Side-chain replacements in a minibinder against 6-carboxy-5,6,7,8-tetrahydropterin synthase

The target is 6-carboxy-5,6,7,8-tetrahydropterin synthase.

Target sequence: MFELKVKTRFAGAHRLTMVGQKCENLHGHNWQVEVCVKGPKLNDAGVLADFGDIKKAVRQVVDGDLDHKYLNELSVFEGMQPTSERIAVYIARQVQALLDENLPEKLQVSRVMAWESEDACAIYYPD

Starting binder sequence: QSLKEALNEFMEMDDFSDEQLEEIAEKLKEAKKEMPGIKPALQHFESIIEVYFDDKKEEPDDALSKDDYLKILKKIAETVLKKMAQ

Modelled complex:
Amino acid sequence: MFELKVKTRFAGAHRLTMVGQKCENLHGHNWQVEVCVKGPKLNDAGVLADFGDIKKAVRQVVDGDLDHKYLNELSVFEGMQPTSERIAVYIARQVQALLDENLPEKLQVSRVMAWESEDACAIYYPD
Amino acid sequence: QSLKEALNEFMEMDDFSDEQLEEIAEKLKEAKKEMPGIKPALQHFESIIEVYFDDKKEEPDDALSKDDYLKILKKIAETVLKKMAQ
């Protein structure tokens, strides 16, 4: 079993209301995003997959759907607060779909980390 | 100057001033009264104006740049302008 990790970032804003709080927490963040993909076999070139292809899938989701957005207005978060946890879930699901559609290798997104600051992240482990 | 004219002008700019955002904020208050059907989109723009001024006051180490705020505001303005045309 091998795992590859790619990093990217996006800028955005979100509004959250915490349980028991009357005030909304509205903030802009530079999210650092780490996407890990796993698989059991190296191909004929001796790699699990091309990092460039994985980066392309990740950037298509992050740059296309999330970057420079007010996340609360996005339909993908309708009826829910766009927490770092839910951002990680969204990225994992969209990247998995692109990998399945565009790459010959059988790859699984193993985890996505959404760092809302240098010292705090949410991690999603898809099954 | 109408909200529509102010937002169209904003869409063409490479920068903004605090005064411009304050003027837009005042126009948004009136638009929410006149066009309650698009109030959520108007509130989204107001929310980002609030974040921008809060960041300017607090000066956090990880604040978004002014250019980041311009890009976010333009995307919301596009949504507002589309809804106003419906």

All structures and effects on binding are computed from a predicted interface, not measured.

The first mutant makes two replacements in the binder, Asp54→Arg in helix 3 and Lys75→Asn in helix 4. Asp54 has no lasting target contact, while Lys75 hydrogen-bonds to the backbone of target Asp67 and lies against target His68 and Lys69. The pair is computed to be highly favorable, and the mutant becomes the working design. Arg54 hydrogen-bonds to the target's His27 and Leu26 backbone; Asn75 bonds to the target's His68 backbone and touches its Lys69. The new bonds and relief of repulsion between the lysines may both contribute.

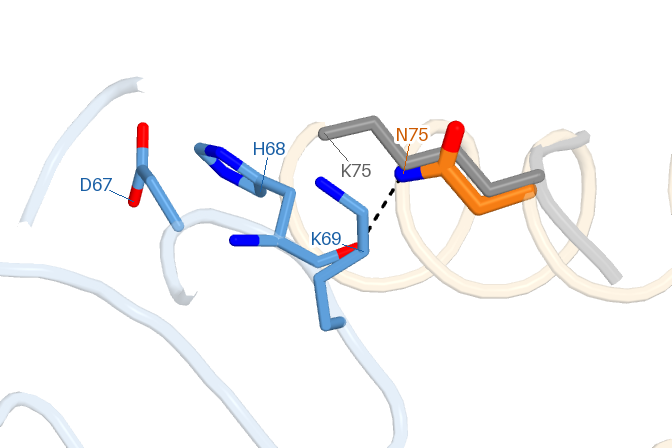
Binder Lys75→Asn, with the old side chain gray, the new one orange, and target Asp67, His68 and Lys69 blue. Here and below, any dashes link polar atoms that lie close in one sampled model; only those that persist from model to model count as bonds in the text.

Ser47→Asn and Asp68→Asn alter a helix 3 serine that grazes target Arg15, Leu26 and Tyr70, and a helix 4 aspartate hydrogen-bonded to target His68. The modelled interface deteriorates sharply. Yet Asn47 hydrogen-bonds to target Tyr70, and Asn68 to target Asn30 and His68. Losing the charge of Asp68, or Asn75's contact with target Lys69, may outweigh these bonds.

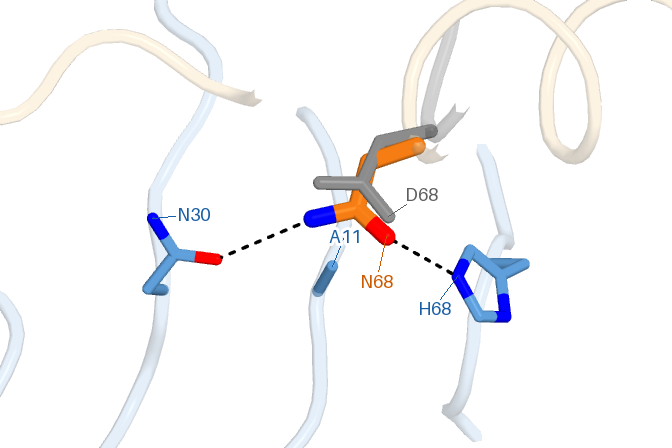
Binder Asp68→Asn with target Ala11, Asn30 and His68.

Leu64→Phe changes a loop residue resting on target Gly28 and His29, and Thr79→Ile a helix 4 residue just reaching target Glu73. Together they are predicted to be very damaging. Phe64 adds contact with target Ala11 and Gly12, and Ile79 lies against target Glu73, but Arg54 loses its hydrogen bonds as other contacts rearrange. The added bulk may shift the binder.

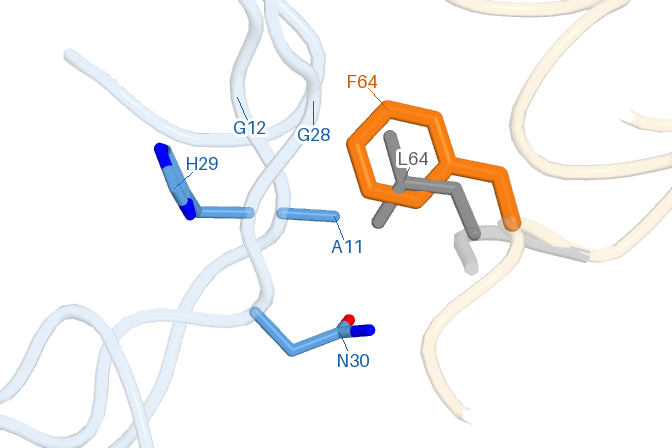
Binder Leu64→Phe with target Ala11, Gly12, Gly28 and His29.

Ile72→Phe replaces a helix 4 side chain that sits against target Gly12 and His68. This is computed to be strongly unfavorable, and the binder can no longer be placed reliably. Packing against glycine means approaching the target's backbone, which probably leaves too little room for a ring.

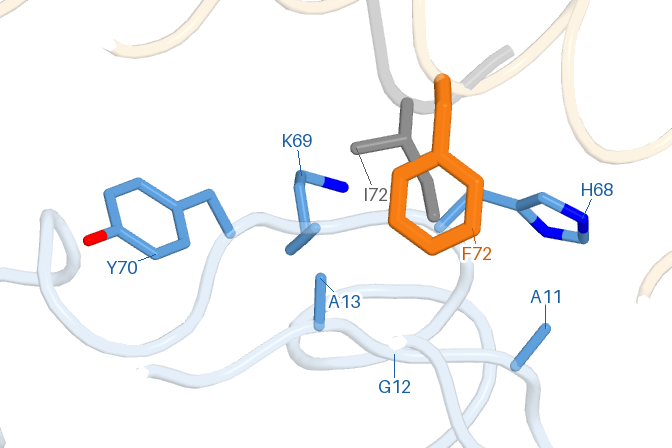
Binder Ile72→Phe with target Gly12, His68 and Tyr70.

The next mutant combines His44→Tyr in helix 3 with Lys71→His in helix 4. His44 contacts target Tyr70 and Glu73, and Lys71 contacts target His68. The modelled interface deteriorates, so neither is kept. Both new residues retain those partners, while Asp68 gains contact with target Ala11 and Ile48 loses its packing against target Tyr70. That loss is a possible cause.

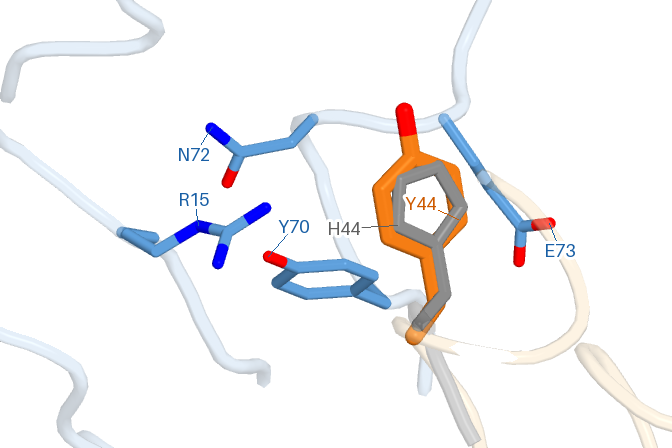
Binder His44→Tyr with target Arg15, Tyr70 and Glu73.

In Ile48→Arg with Asn75→Thr, the helix 3 residue lying against target Tyr70 changes along with the one bonded to the backbone of target His68. The combination is predicted to be severely damaging, with no dependable bound arrangement. Burying a charge at a hydrophobic contact could be costly, as could shortening the hydrogen-bonding side chain.

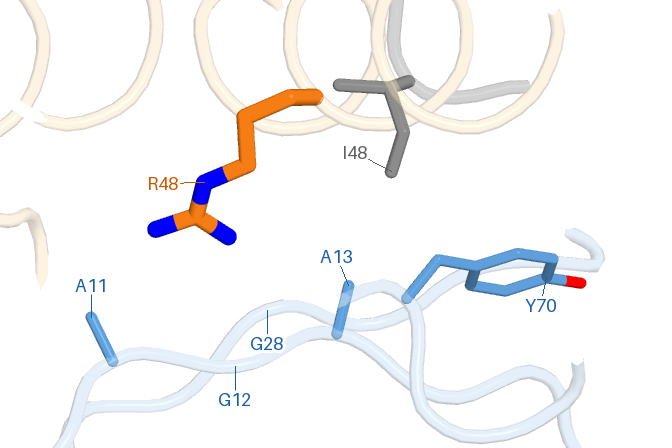
Binder Ile48→Arg with target Ala13, Gly28 and Tyr70.

Asp68→His, made alone, replaces the binder's aspartate that touches and hydrogen-bonds to target His68. The computed effect is highly unfavorable, and the binder's position becomes uncertain. A bulkier, mostly neutral ring is probably a poor substitute for a compact carboxylate facing the target's histidine.

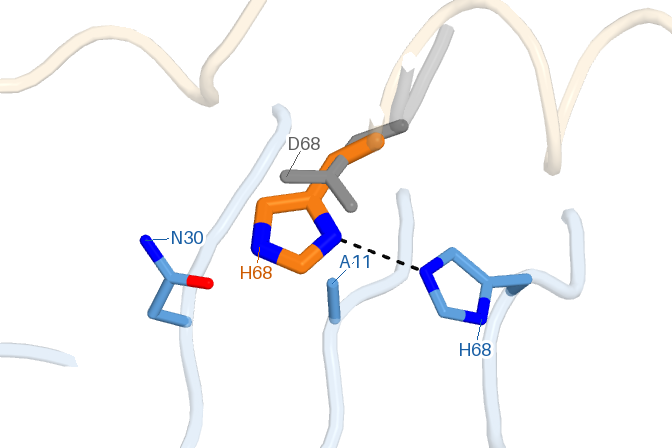
Binder Asp68→His with target Ala11, Asn30 and His68.

Arg54→Ser is paired with Leu64→Pro. The arginine bonds to the target's His27 and Leu26 backbone, and the leucine covers target Gly28 and His29. The modelled interface deteriorates greatly, leaving no trustworthy contacts to inspect. Serine may be too short to keep the bonds, and proline may distort the loop.

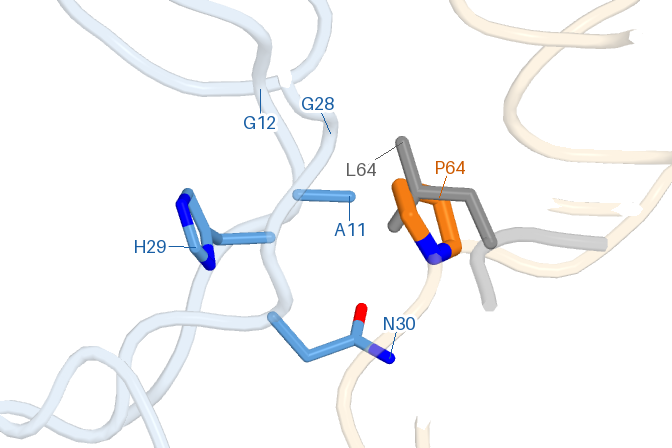
Binder Leu64→Pro with target Gly28, His29 and Asn30.

Asp68→Leu and Ile72→Pro both alter residues touching target His68, with Ile72 also meeting target Gly12. This mutant is predicted to be very damaging and has no well-defined placement. Leucine cannot make the aspartate's hydrogen bond, and proline tends to break helices, so either could be responsible.

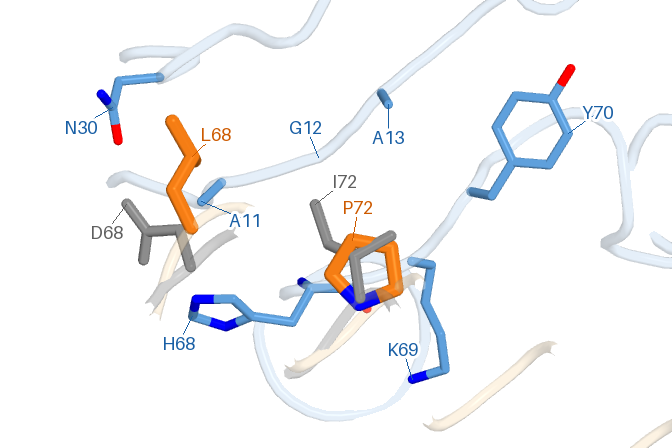
Binder Asp68→Leu and Ile72→Pro, laid onto the earlier design's pose, with target Gly12, Asn30 and His68.

Ile48→Lys comes with Tyr69→Phe. Ile48 rests on target Tyr70, whereas Tyr69, in helix 4, only brushes target Gly28. The pair is computed to be strongly unfavorable, and the predicted complex is unreliable. A positive charge at binder position 48 is again a suspect, though the missing tyrosine hydroxyl may also matter.

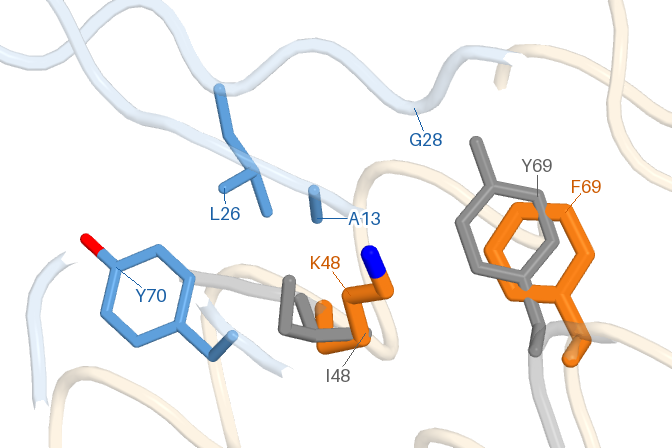
Binder Ile48→Lys and Tyr69→Phe with target Ala13, Leu26, Gly28 and Tyr70.

Ser47→Asp changes only the serine that lightly touches target Arg15, Leu26 and Tyr70. The modelled interface improves, and Asp47 joins Arg54 and Asn75 in the working design. It forms a salt bridge with target Arg15 and both hydrogen-bonds to and lies against target Tyr70. Pairing a carboxylate with the positive arginine is the likely benefit.

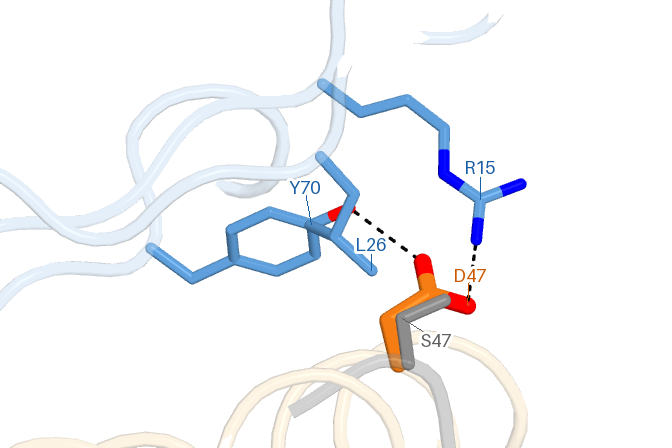
Binder Ser47→Asp with target Arg15, Leu26 and Tyr70.

Ile48→Ser and Leu64→Gln make two hydrophobic residues polar. Ile48 contacts target Tyr70, and Leu64 now spans target Ala11, Gly28, His29 and Asn30. The predicted damage is large, and no clear binding arrangement emerges. Weaker hydrophobic packing at either site would explain this.

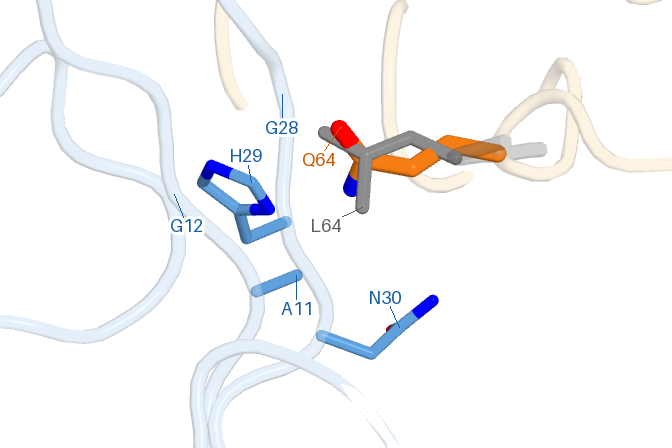
Binder Leu64→Gln, laid onto the earlier design's pose, with target Ala11, Gly28, His29 and Asn30.

Asp47→Thr puts a neutral residue in place of the aspartate paired with target Arg15 and Tyr70. It is computed to be highly unfavorable. Thr47 hydrogen-bonds to target Arg15 and touches target Leu26 and Tyr70, but the salt bridge and the bond to the tyrosine are gone. This supports the inference that negative charge matters here.

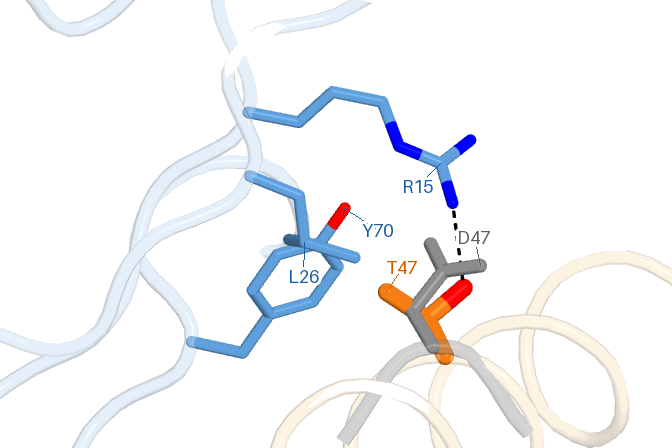
Binder Asp47→Thr with target Arg15, Leu26 and Tyr70.

Arg54→Tyr replaces the hydrogen-bond partner of target Leu26 and His27, while Asp62→Gln alters a loop residue skimming target Gly28, Asn30 and Ser117. The modelled interface deteriorates markedly. Tyr54 leans on target His27 without the arginine's bonds, and Gln62 only grazes target Gly28. A new hydrogen bond from binder Asp55 to that glycine's backbone apparently does not compensate.

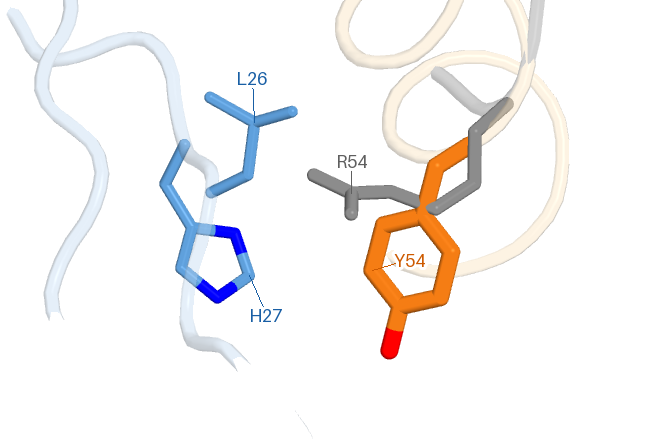
Binder Arg54→Tyr with target Leu26 and His27.

Leu64→Tyr introduces an aromatic ring where leucine meets target Ala11, Gly28, His29 and Asn30. The replacement is predicted to be severely damaging, leaving the binder's placement in doubt. These target strands may accommodate a branched aliphatic group more readily than a long, rigid ring.

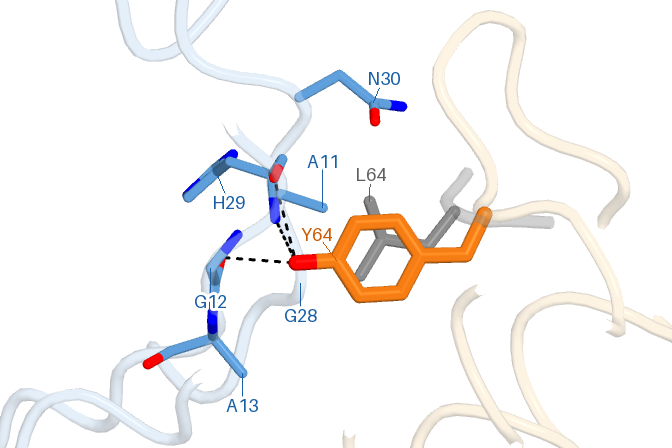
Binder Leu64→Tyr with target Ala11, Gly28, His29 and Asn30.

Asp47→Glu lengthens the partner of target Arg15 and Tyr70, and Glu78→Lys reverses a helix 4 charge with no persistent target contact. The mutant is predicted to be tolerated, with no clear gain, and is not carried forward. Glu47 keeps the salt bridge and hydrogen bond, and Lys78 finds no steady partner. Charge seems more important than length at binder position 47.

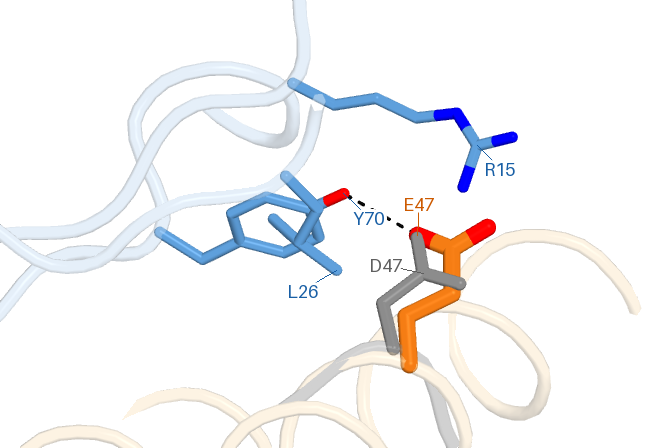
Binder Asp47→Glu with target Arg15, Leu26 and Tyr70.

Leu64→Phe is now made alone, at the leucine contacting target Ala11, Gly28, His29 and Asn30. The computed result is strongly unfavorable. Phe64 keeps these partners and adds target Gly12, but target His27 loses its packing with binder Val51 and its hydrogen bond with binder Arg54. The ring appears to gain local contact at the expense of the fit elsewhere.

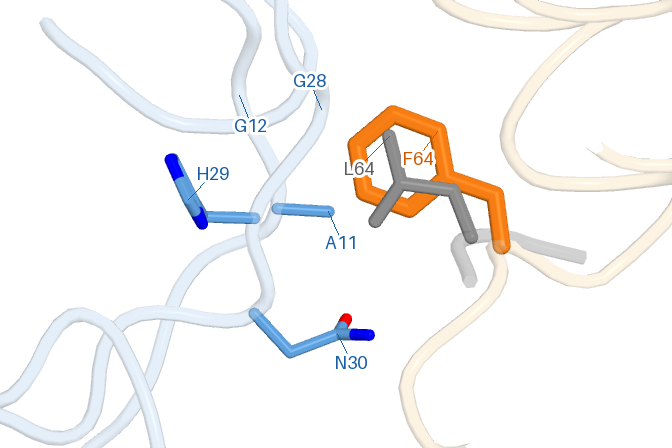
Binder Leu64→Phe with target Ala11, Gly12, Gly28, His29 and Asn30.

His44→Asn and Val51→Leu both lie in helix 3, where His44 contacts target Tyr70 and Glu73 and Val51 contacts target Leu26 and His27. The pair is predicted to be advantageous and enters the working design. Asn44 touches only target Tyr70, Leu51 keeps the valine's partners, and Arg54 loses its bond to target His27. Leucine may fill the space better, but the contacts do not explain the gain, and neither replacement can be credited alone.

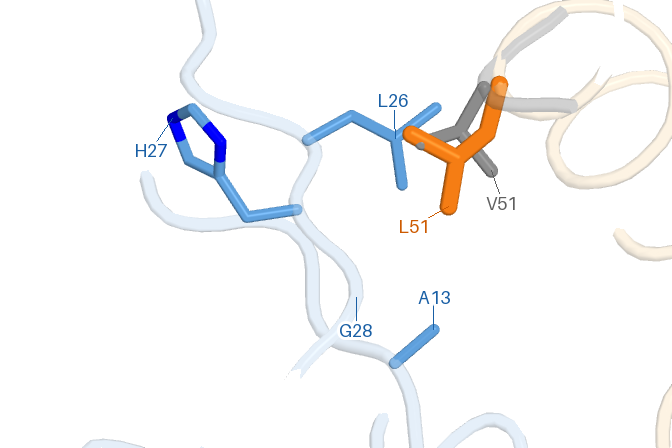
Binder Val51→Leu with target Ala13, Leu26, His27 and Gly28.

Thr79→Lys changes a residue in marginal contact with target Glu73. The modelled interface is essentially unchanged in quality, so threonine stays. Lys79 does form a salt bridge with that glutamate, but the cost of desolvating and ordering a flexible side chain may cancel the benefit.

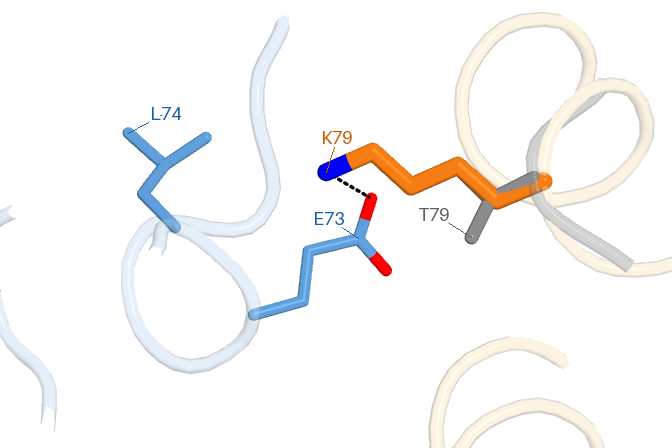
Binder Thr79→Lys with target Glu73 and Leu74.

The best design overall carries His44→Asn, Ser47→Asp, Val51→Leu, Asp54→Arg and Lys75→Asn. Its interface is confidently predicted and is computed to be far more favorable than that of the starting design.

Its sequence is: QSLKEALNEFMEMDDFSDEQLEEIAEKLKEAKKEMPGIKPALQNFEDIIELYFRDKKEEPDDALSKDDYLKILKNIAETVLKKMAQ

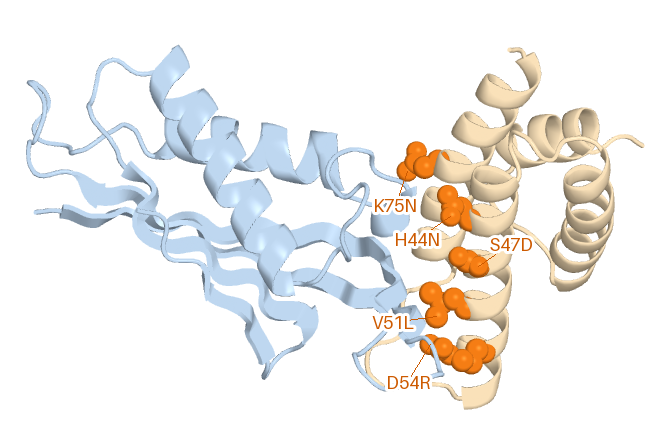
The whole final complex, with the target pale blue, the binder pale orange, and side chains that differ from the start as orange spheres.

Against this target, the predictions favor an interface built from two binder helices and a loop. In helix 3, they favor a carboxylate at position 47 facing target Arg15 and Tyr70, hydrophobic Ile48 against that tyrosine, and an aliphatic residue at 51 against target Leu26 and His27, best seen as Leu51 together with Asn44. Long Arg54 and neutral Asn75, favored as a pair, hydrogen-bond to the target's backbone at Leu26 and His68. In the loop, Leu64 suits target Gly28 and His29, and in helix 4, Asp68 and Ile72 supply a hydrogen bond and compact packing at target His68.

Single replacements in the binder argue against aromatic rings at 64 and 72, histidine at 68, and loss of the negative charge at 47. Paired replacements argue, less directly, against charged or polar residues at 48, proline at 64 or 72, and giving up Arg54. Extra contacts alone do not ensure a predicted gain: the predictions favor side chains that match the target's charge and fit the space without disturbing their neighbors.